# Fitting an antibody to a charged patch on antibiotic biosynthesis monooxygenase

Charged side chains are comfortable in water, and a binder that covers them must compensate for the water it displaces. This site on antibiotic biosynthesis monooxygenase posed that problem to an antibody Fv, with arginines and glutamates interspersed among nonpolar residues across helices, strands and loops.

Target sequence: MILEIATFDIKEQSQTAFIDAFQEAKLVVSKSKGFIGLEFQHCIEIPTKFVVLIQWETLEDHTIGFRESPLFTQWRAILSPHFQNPPIAEHFEIIDSL

Starting antibody: VH: QVQLVQSGAEVKKPGASVKVSCKAFGYTFTGDSMHWVRQAPGQGLEWVGWIILHYGFTRYAQKFQGRVTMTRDTSISTAYMELSRLRSDDTAVYYCARVYYIDLSYFDSWGQGTMVTVSS VL: DIQMTQSPSSVSASVGDRVTIACQASQYIDDLLNWYQQRPGKAPQLLIYAASHLHSGVPSRFSGSGSGTDFTLTINSLQPEDFATYYCQQALSTPLTFGGGTKLEIK

In silico complex, binder last:
């Protein structure tokens, strides 16, 4: 199980539109093989900052399966009009949990 | 600061194999990917394939499938590309190049290149 | 595979000139288009990622624009060190493919 954390930097005037667009985008990524679930979060301190936490069965399910599929193209088309800067995505392994 | 240092130039005969190394300095191997890109003399850039350094998964361009093998040794921060059954049109400079953010897939660091010459 | 068509293949210009280089993708690639500079005998170096974002340390006389299929690189007020070959690269899907290059030569 791999956690993807994607950080979005959104245009100041696009915050509501981005939240609305994400309702469609989340359904696109959910169709990808190995998708487990996601959380969509809005930074309290920085109104233009959002984070999506996506759980994948394997790293390759994101980095190859989704990333190289038509679903990724749809995801970008829905969300990218709202980006101030390109999103940064990184991957995490579980070290410990309580 | 990331630095990629490649092995030296190679001269090979048709039918031989070559293995090029790419050693990383200034970071430990992470979940990033190492790509191999070649450039024939006077020509443009051609993507050969990539390896995800942490897990060792690979993808190759179709024209190299069956002739190229990409590996890494994480204990020495080194990636390798081996190309077999060499022919004269494999003569090129071979670069390793790093992608840290796979969704953006830009090459943020390049090795100095390794000239591979294939001649009889 | 996504083909990248770059134009012109070469351009002659003088120091201080403004130069524009075009890159066209064979299909929609969003803003996933990167630009590289290659000086003779050297490895390529990243200039611009995601169509318009300057890589760290790149002079502000370089700029990029475009989305979808049509992209441009602009160099304002050319300097002697800018005479090199420029490549675009699509970043949507593997195989990652490059334009044919634009050689920028001193007039």
């Amino acid at each position: 199980m791999i956690l993807e954390i994607a950080t979005f930097d959104i245009k100041e005037q696009s915050q509501t539109a981005f939240i609305d667009a994400f309702q469609e985008a989340k359904l696109v990524v959910s169709k990808s093989k190995g998708f487990i679930g996601l959380e969509f979060q809005h930074c309290i301190e920085i109104p233009t900052k959002f984070v999506v936490l996506i759980q994948w069965e394997t790293l390759e399910d994101h980095t190859i399966g989704f990333r190289e599929s038509p679903l990724f193209t749809q995801w970008r088309a829905i969300l990218s009009p709202h980006f101030q800067n390109p999103p940064i995505a990184e991957h995490f392994e579980i070290i410990d949990s309580l | 600061q990331v630095q990629l240092v490649q092995s030296g130039a190679e001269v090979k005969k048709p039918g031989a194999s070559v293995k090029v190394s790419c050693k990383a300095f200034g970071y430990t191997f992470t979940g990033d990917s190492m790509h191999w890109v070649r450039q024939a003399p006077g020509q443009g850039l051609e993507w050969v394939g990539w390896i995800i350094l942490h897990y060792g998964f690979t993808r190759y361009a179709q024209k190299f499938q069956g002739r190229v093998t990409m590996t890494r040794d994480t204990s020495i921060s080194t990636a390798y590309m081996e190309l077999s059954r060499l022919r004269s049109d494999d003569t090129a400079v071979y670069y390793c190049a790093r992608v840290y953010y796979i969704d953006l897939s830009y090459f943020d660091s390049w090795g100095q290149g390794t000239m591979v010459t294939v001649s009889s | 595979d996504i083909q990248m068509t770059q134009s012109p293949s070469s351009v002659s210009a003088s120091v201080g000139d403004r130069v524009t280089i075009a890159c066209q993708a064979s299909q929609y690639i969003d803003d996933l288009l990167n630009w590289y500079q290659q000086r003779p005998g050297k490895a390529p170096q990243l200039l611009i990622y995601a169509a318009s974002h300057l890589h760290s340390g790149v002079p502000s006389r370089f700029s990029g624009s475009g989305s979808g299929t049509d992209f441009t690189l602009t160099i304002n007020s050319l300097q002697p060190e800018d005479f090199a070959t420029y490549y675009c690269q699509q970043a949507l899907s593997t195989p990652l493919t490059f334009g044919g290059g634009t050689k920028l030569e001193i007039k």

All structures and binding outcomes here were computed, and none was checked by experiment. Each variant was compared with the baseline, the best design up to that point. Residues are numbered sequentially along each chain, without an antibody numbering scheme.

## 1. Heavy position 100

Mutating Y to G at heavy position 100, in CDR-H3, gave a poorer predicted binder. The tyrosine had hydrogen-bonded to target E90, whereas glycine made no lasting contact. Removing the ring may also have loosened the loop.

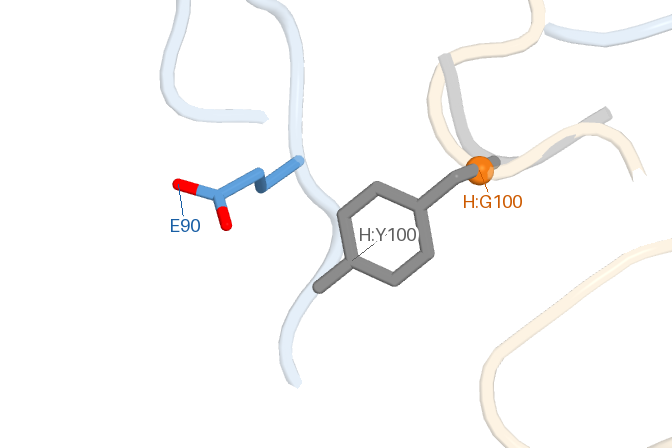
Y to G at heavy position 100 beside target E90, with the old side chain gray, the new residue orange and the target blue. Here and below, any dashes link polar atoms that lie close in one sampled model; the text counts only contacts that most of the models share.

## 2. Light position 93

With S to D at light position 93, in CDR-L3, the ranking hardly moved. Serine had grazed target R67, and aspartate only brushed target R67 and E68. Light T94 lost its contacts with target E68, perhaps offset by new packing from light Y28 and H53.

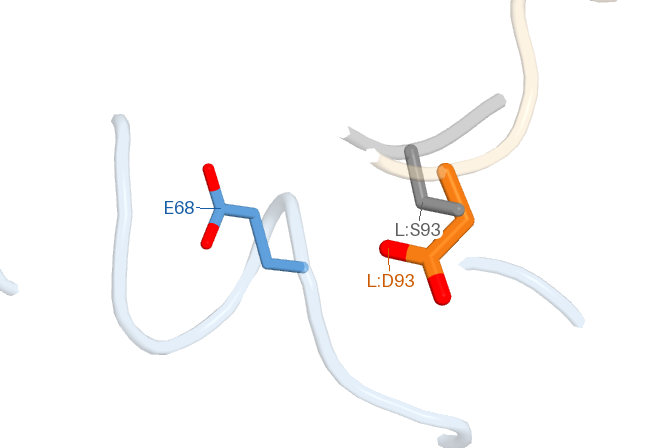
S to D at light position 93, with target E68.

## 3. Heavy position 54

Changing H to Q at heavy position 54, in CDR-H2, left the ranking about level. Histidine's packing and hydrogen bond with target E93 disappeared, as did the bond from heavy Y55 to that glutamate. These contacts apparently contributed little net benefit.

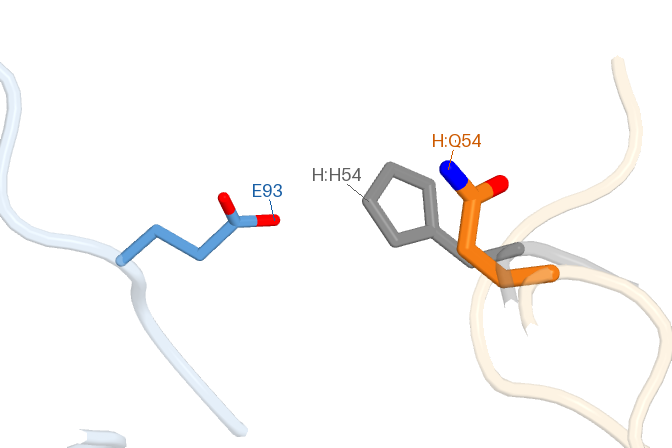
H to Q at heavy position 54, with target E93.

## 4. Heavy position 57

F to N at heavy position 57, also in CDR-H2, produced a comparable predicted binder. Asparagine lay against target E60 as the ring had, and added a hydrogen bond to it. That bond may only have replaced bonds to water.

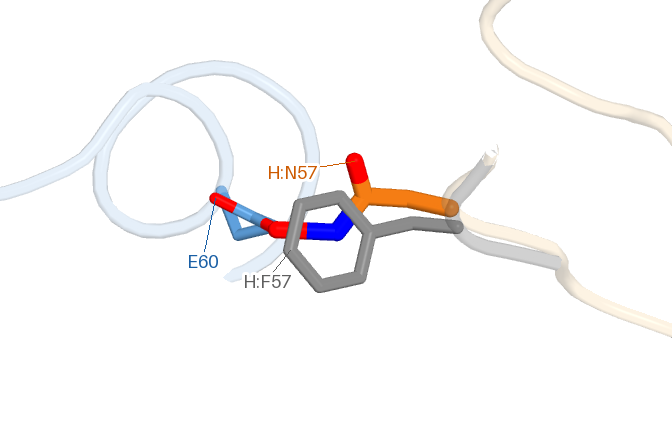
F to N at heavy position 57, with target E60.

## 5. Light position 31

The variant with D to Y at light position 31, in CDR-L1, ranked lower. A salt bridge to target R76 became a hydrogen bond, with added packing against target R76, F83 and P86. Light Y28 and Y49 meanwhile lost their packing. The ring's broader contact probably could not repay the missing charge pair and these disturbances.

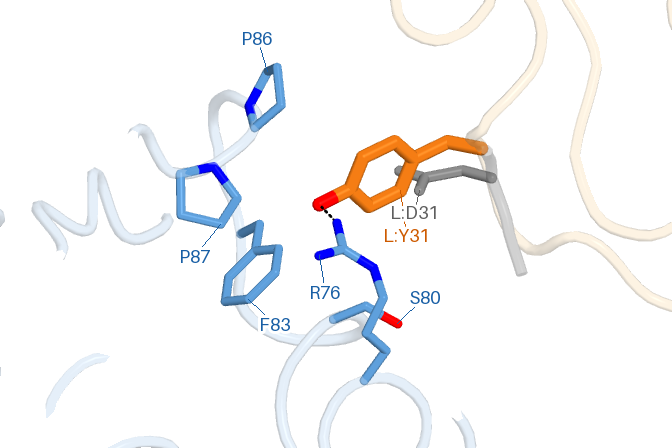
D to Y at light position 31, with target R76, S80, F83, P86 and P87.

## 6. Light position 32

L to Q at light position 32 made a far poorer predicted binder. This CDR-L1 leucine had rested against target F72 and R76. The variant could not be placed reliably, so its contacts were unknown, but a polar amide plausibly suited that spot badly.

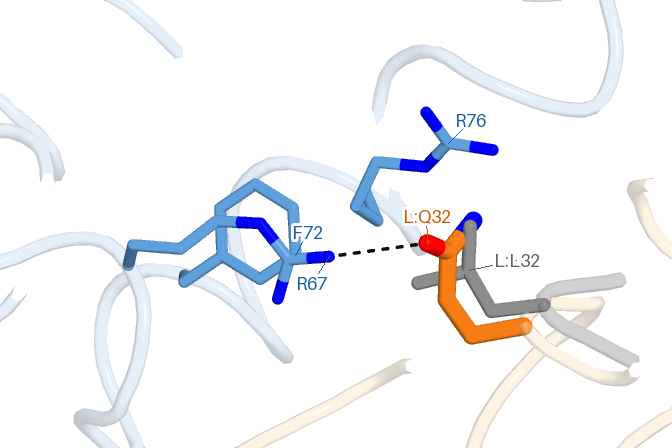
L to Q at light position 32, with target R67, F72 and R76.

## 7. Heavy position 104

L to Q at heavy position 104, in CDR-H3, ranked higher and became the baseline. Leucine's packing against target P86 gave way to a hydrogen bond with the backbone of target P87.

Elsewhere, heavy D103 no longer sat near the like charge of target E4, while hydrogen bonds from heavy Y100 to target E90 and heavy I102 to target R67 were lost. The new bond and reduced repulsion may have outweighed those losses.

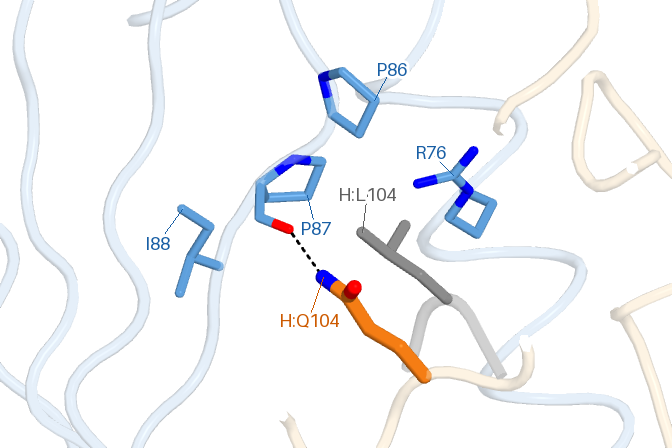
L to Q at heavy position 104, with target R76, P86, P87 and I88.

## 8. Heavy position 105

Mutating S to Y at heavy position 105 yielded a better predicted binder and was carried forward. Serine had scarcely reached target R67. Tyrosine lay against target R67 and E68 and hydrogen-bonded to the latter, while heavy D103 gained packing against the arginine. Tyrosine probably suited this charged pair because its ring could cover their hydrocarbon stems while its hydroxyl offered a polar partner.

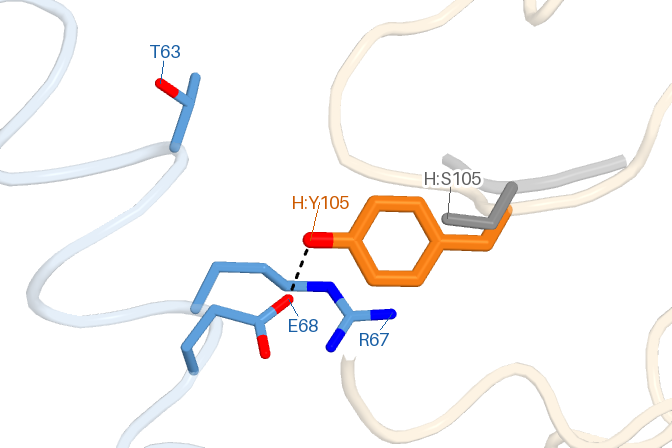
S to Y at heavy position 105, with target T63, R67 and E68.

## 9. Light positions 53 and 93

Combining H to Y at light position 53 with S to I at light position 93 made no clear difference to the ranking. In CDR-L2, tyrosine kept histidine's packing against target N85 and P86 but lost its hydrogen bonds to target N85 and the Q84 backbone. Isoleucine added packing against target E68. The effects could have been small or have cancelled.

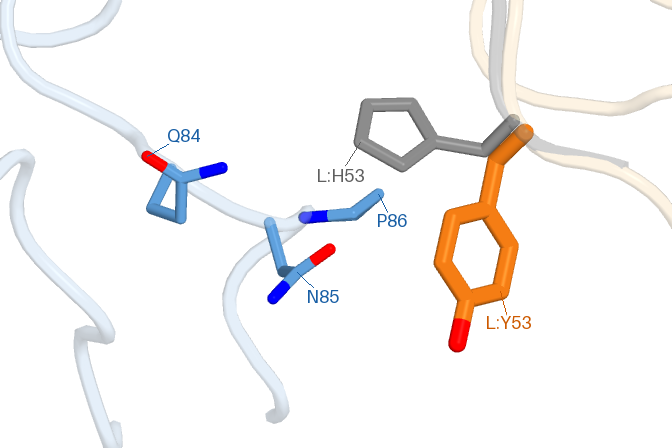
H to Y at light position 53, with target Q84, N85 and P86.

## 10. Light position 93

On its own, S to I at light position 93 ranked alongside the baseline. Isoleucine settled against target E68, which serine had only skimmed, without evident benefit. This suggested that neither mutation in the previous variant had mattered much.

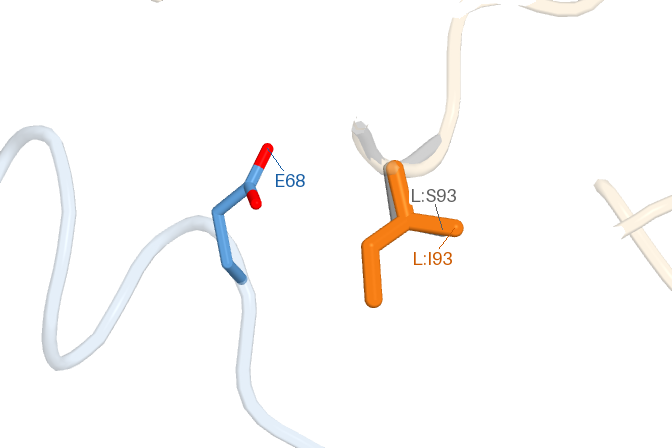
S to I at light position 93, with target E68.

## 11. Heavy position 105

The variant carrying Y to Q at heavy position 105 ranked far lower. Glutamine still met target R67 but lost both the packing and the hydrogen bond with target E68. New contacts nearby, including a salt bridge from heavy D103 to target R76, did not compensate. Tyrosine's ability to span both helix residues seemed important.

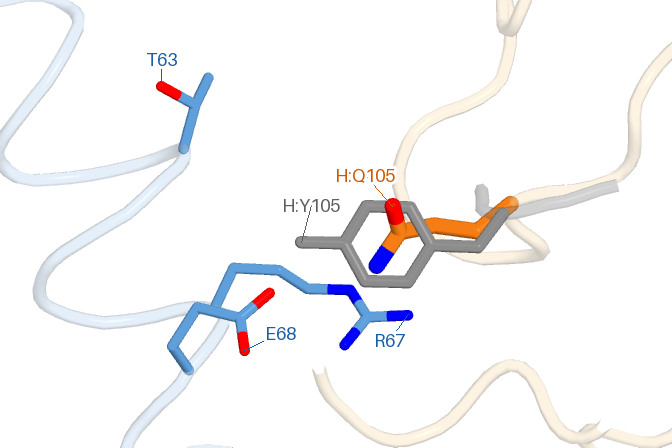
Y to Q at heavy position 105, with target T63, R67 and E68.

## 12. Light position 93

S to N at light position 93 left predicted binding essentially unchanged. Like serine, asparagine stayed at the fringe, making only glancing contact with target R67 and E68.

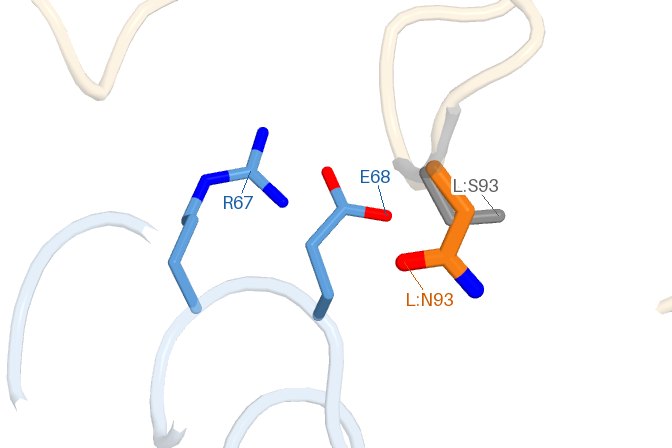
S to N at light position 93, with target R67 and E68.

## 13. Heavy position 101

Changing Y to D at heavy position 101, in CDR-H3, gave a much poorer predicted binder. Packing against target I88 was traded for a hydrogen bond to the backbone of target A89, and heavy D103 again approached target E4. The likely costs were an uncovered hydrophobic side chain and extra negative charge near an acidic surface.

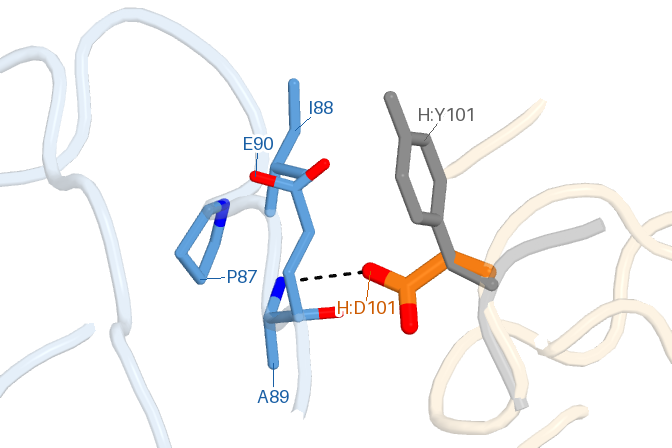
Y to D at heavy position 101, with target P87, I88, A89 and E90.

## 14. Heavy position 50 and light position 92

Together, W to Y at heavy position 50 and L to Y at light position 92 ranked lower. In CDR-H2, the smaller ring barely reached target I64, where tryptophan had packed. In CDR-L3, tyrosine kept the backbone hydrogen bond to target R67 but exchanged packing against target F72 for a hydrogen bond to target T73. Heavy Y105 also lost its packing against target E68. Reduced nonpolar contact was a plausible cause, though neither mutation could be blamed individually.

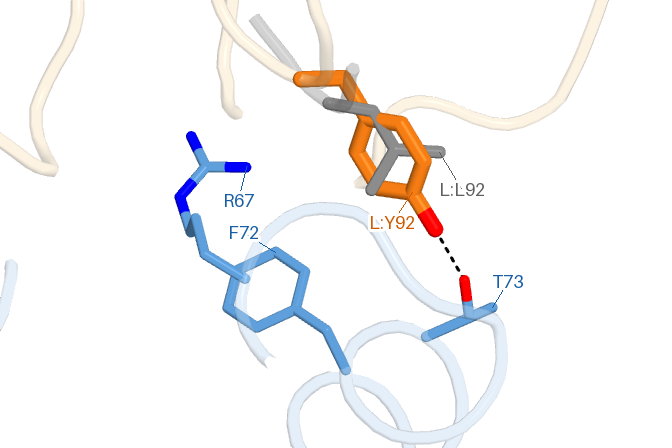
L to Y at light position 92, with target R67, F72 and T73.

## 15. Heavy position 54 and light position 93

Pairing H to Y at heavy position 54 with S to I at light position 93 produced a better predicted binder, and both were kept. Tyrosine preserved the hydrogen bond to target E93 and added packing that histidine lacked in this baseline, although heavy Y55 lost its bond to that residue. Isoleucine again lay against target E68. Since isoleucine alone had changed little, the gain probably came from tyrosine, either by itself or in combination with it.

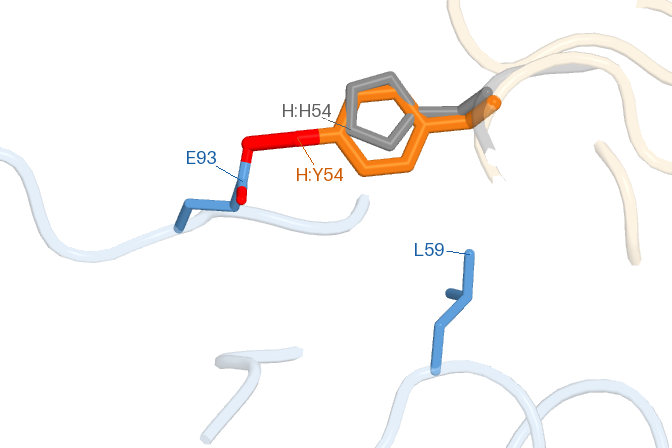
H to Y at heavy position 54, with target L59 and E93.

## What the predictions favored

The best design carried heavy Y54, Q104 and Y105 with light I93. It ranked far higher than the start and had a confidently modelled interface.

Final antibody: VH: QVQLVQSGAEVKKPGASVKVSCKAFGYTFTGDSMHWVRQAPGQGLEWVGWIILYYGFTRYAQKFQGRVTMTRDTSISTAYMELSRLRSDDTAVYYCARVYYIDQYYFDSWGQGTMVTVSS VL: DIQMTQSPSSVSASVGDRVTIACQASQYIDDLLNWYQQRPGKAPQLLIYAASHLHSGVPSRFSGSGSGTDFTLTINSLQPEDFATYYCQQALITPLTFGGGTKLEIK

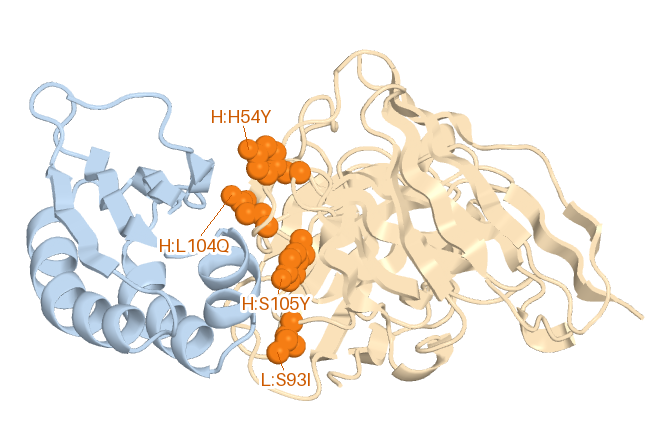
The final complex, with the target pale blue, the binder pale orange and side chains that differ from the start as orange spheres.

The predictions favored aromatic or nonpolar side chains at the most sensitive positions: heavy Y105 across target R67 and E68, heavy Y101 against target I88, and light L32 against target F72 and R76. Tyrosine at heavy position 54 also appeared useful, as did keeping heavy W50 and light L92, though that evidence came from paired mutations.

Polar residues were favored where they had particular partners: light D31 opposite the charge of target R76, and heavy Q104 at the backbone of target P87. Heavy position 57 and light position 93 tolerated the substitutions tried.

The changes to avoid were replacing the main packing residues with amides or acids, giving up the light D31 salt bridge, and cutting heavy Y100 to glycine. An extra hydrogen bond or contact alone was no assurance of better predicted binding.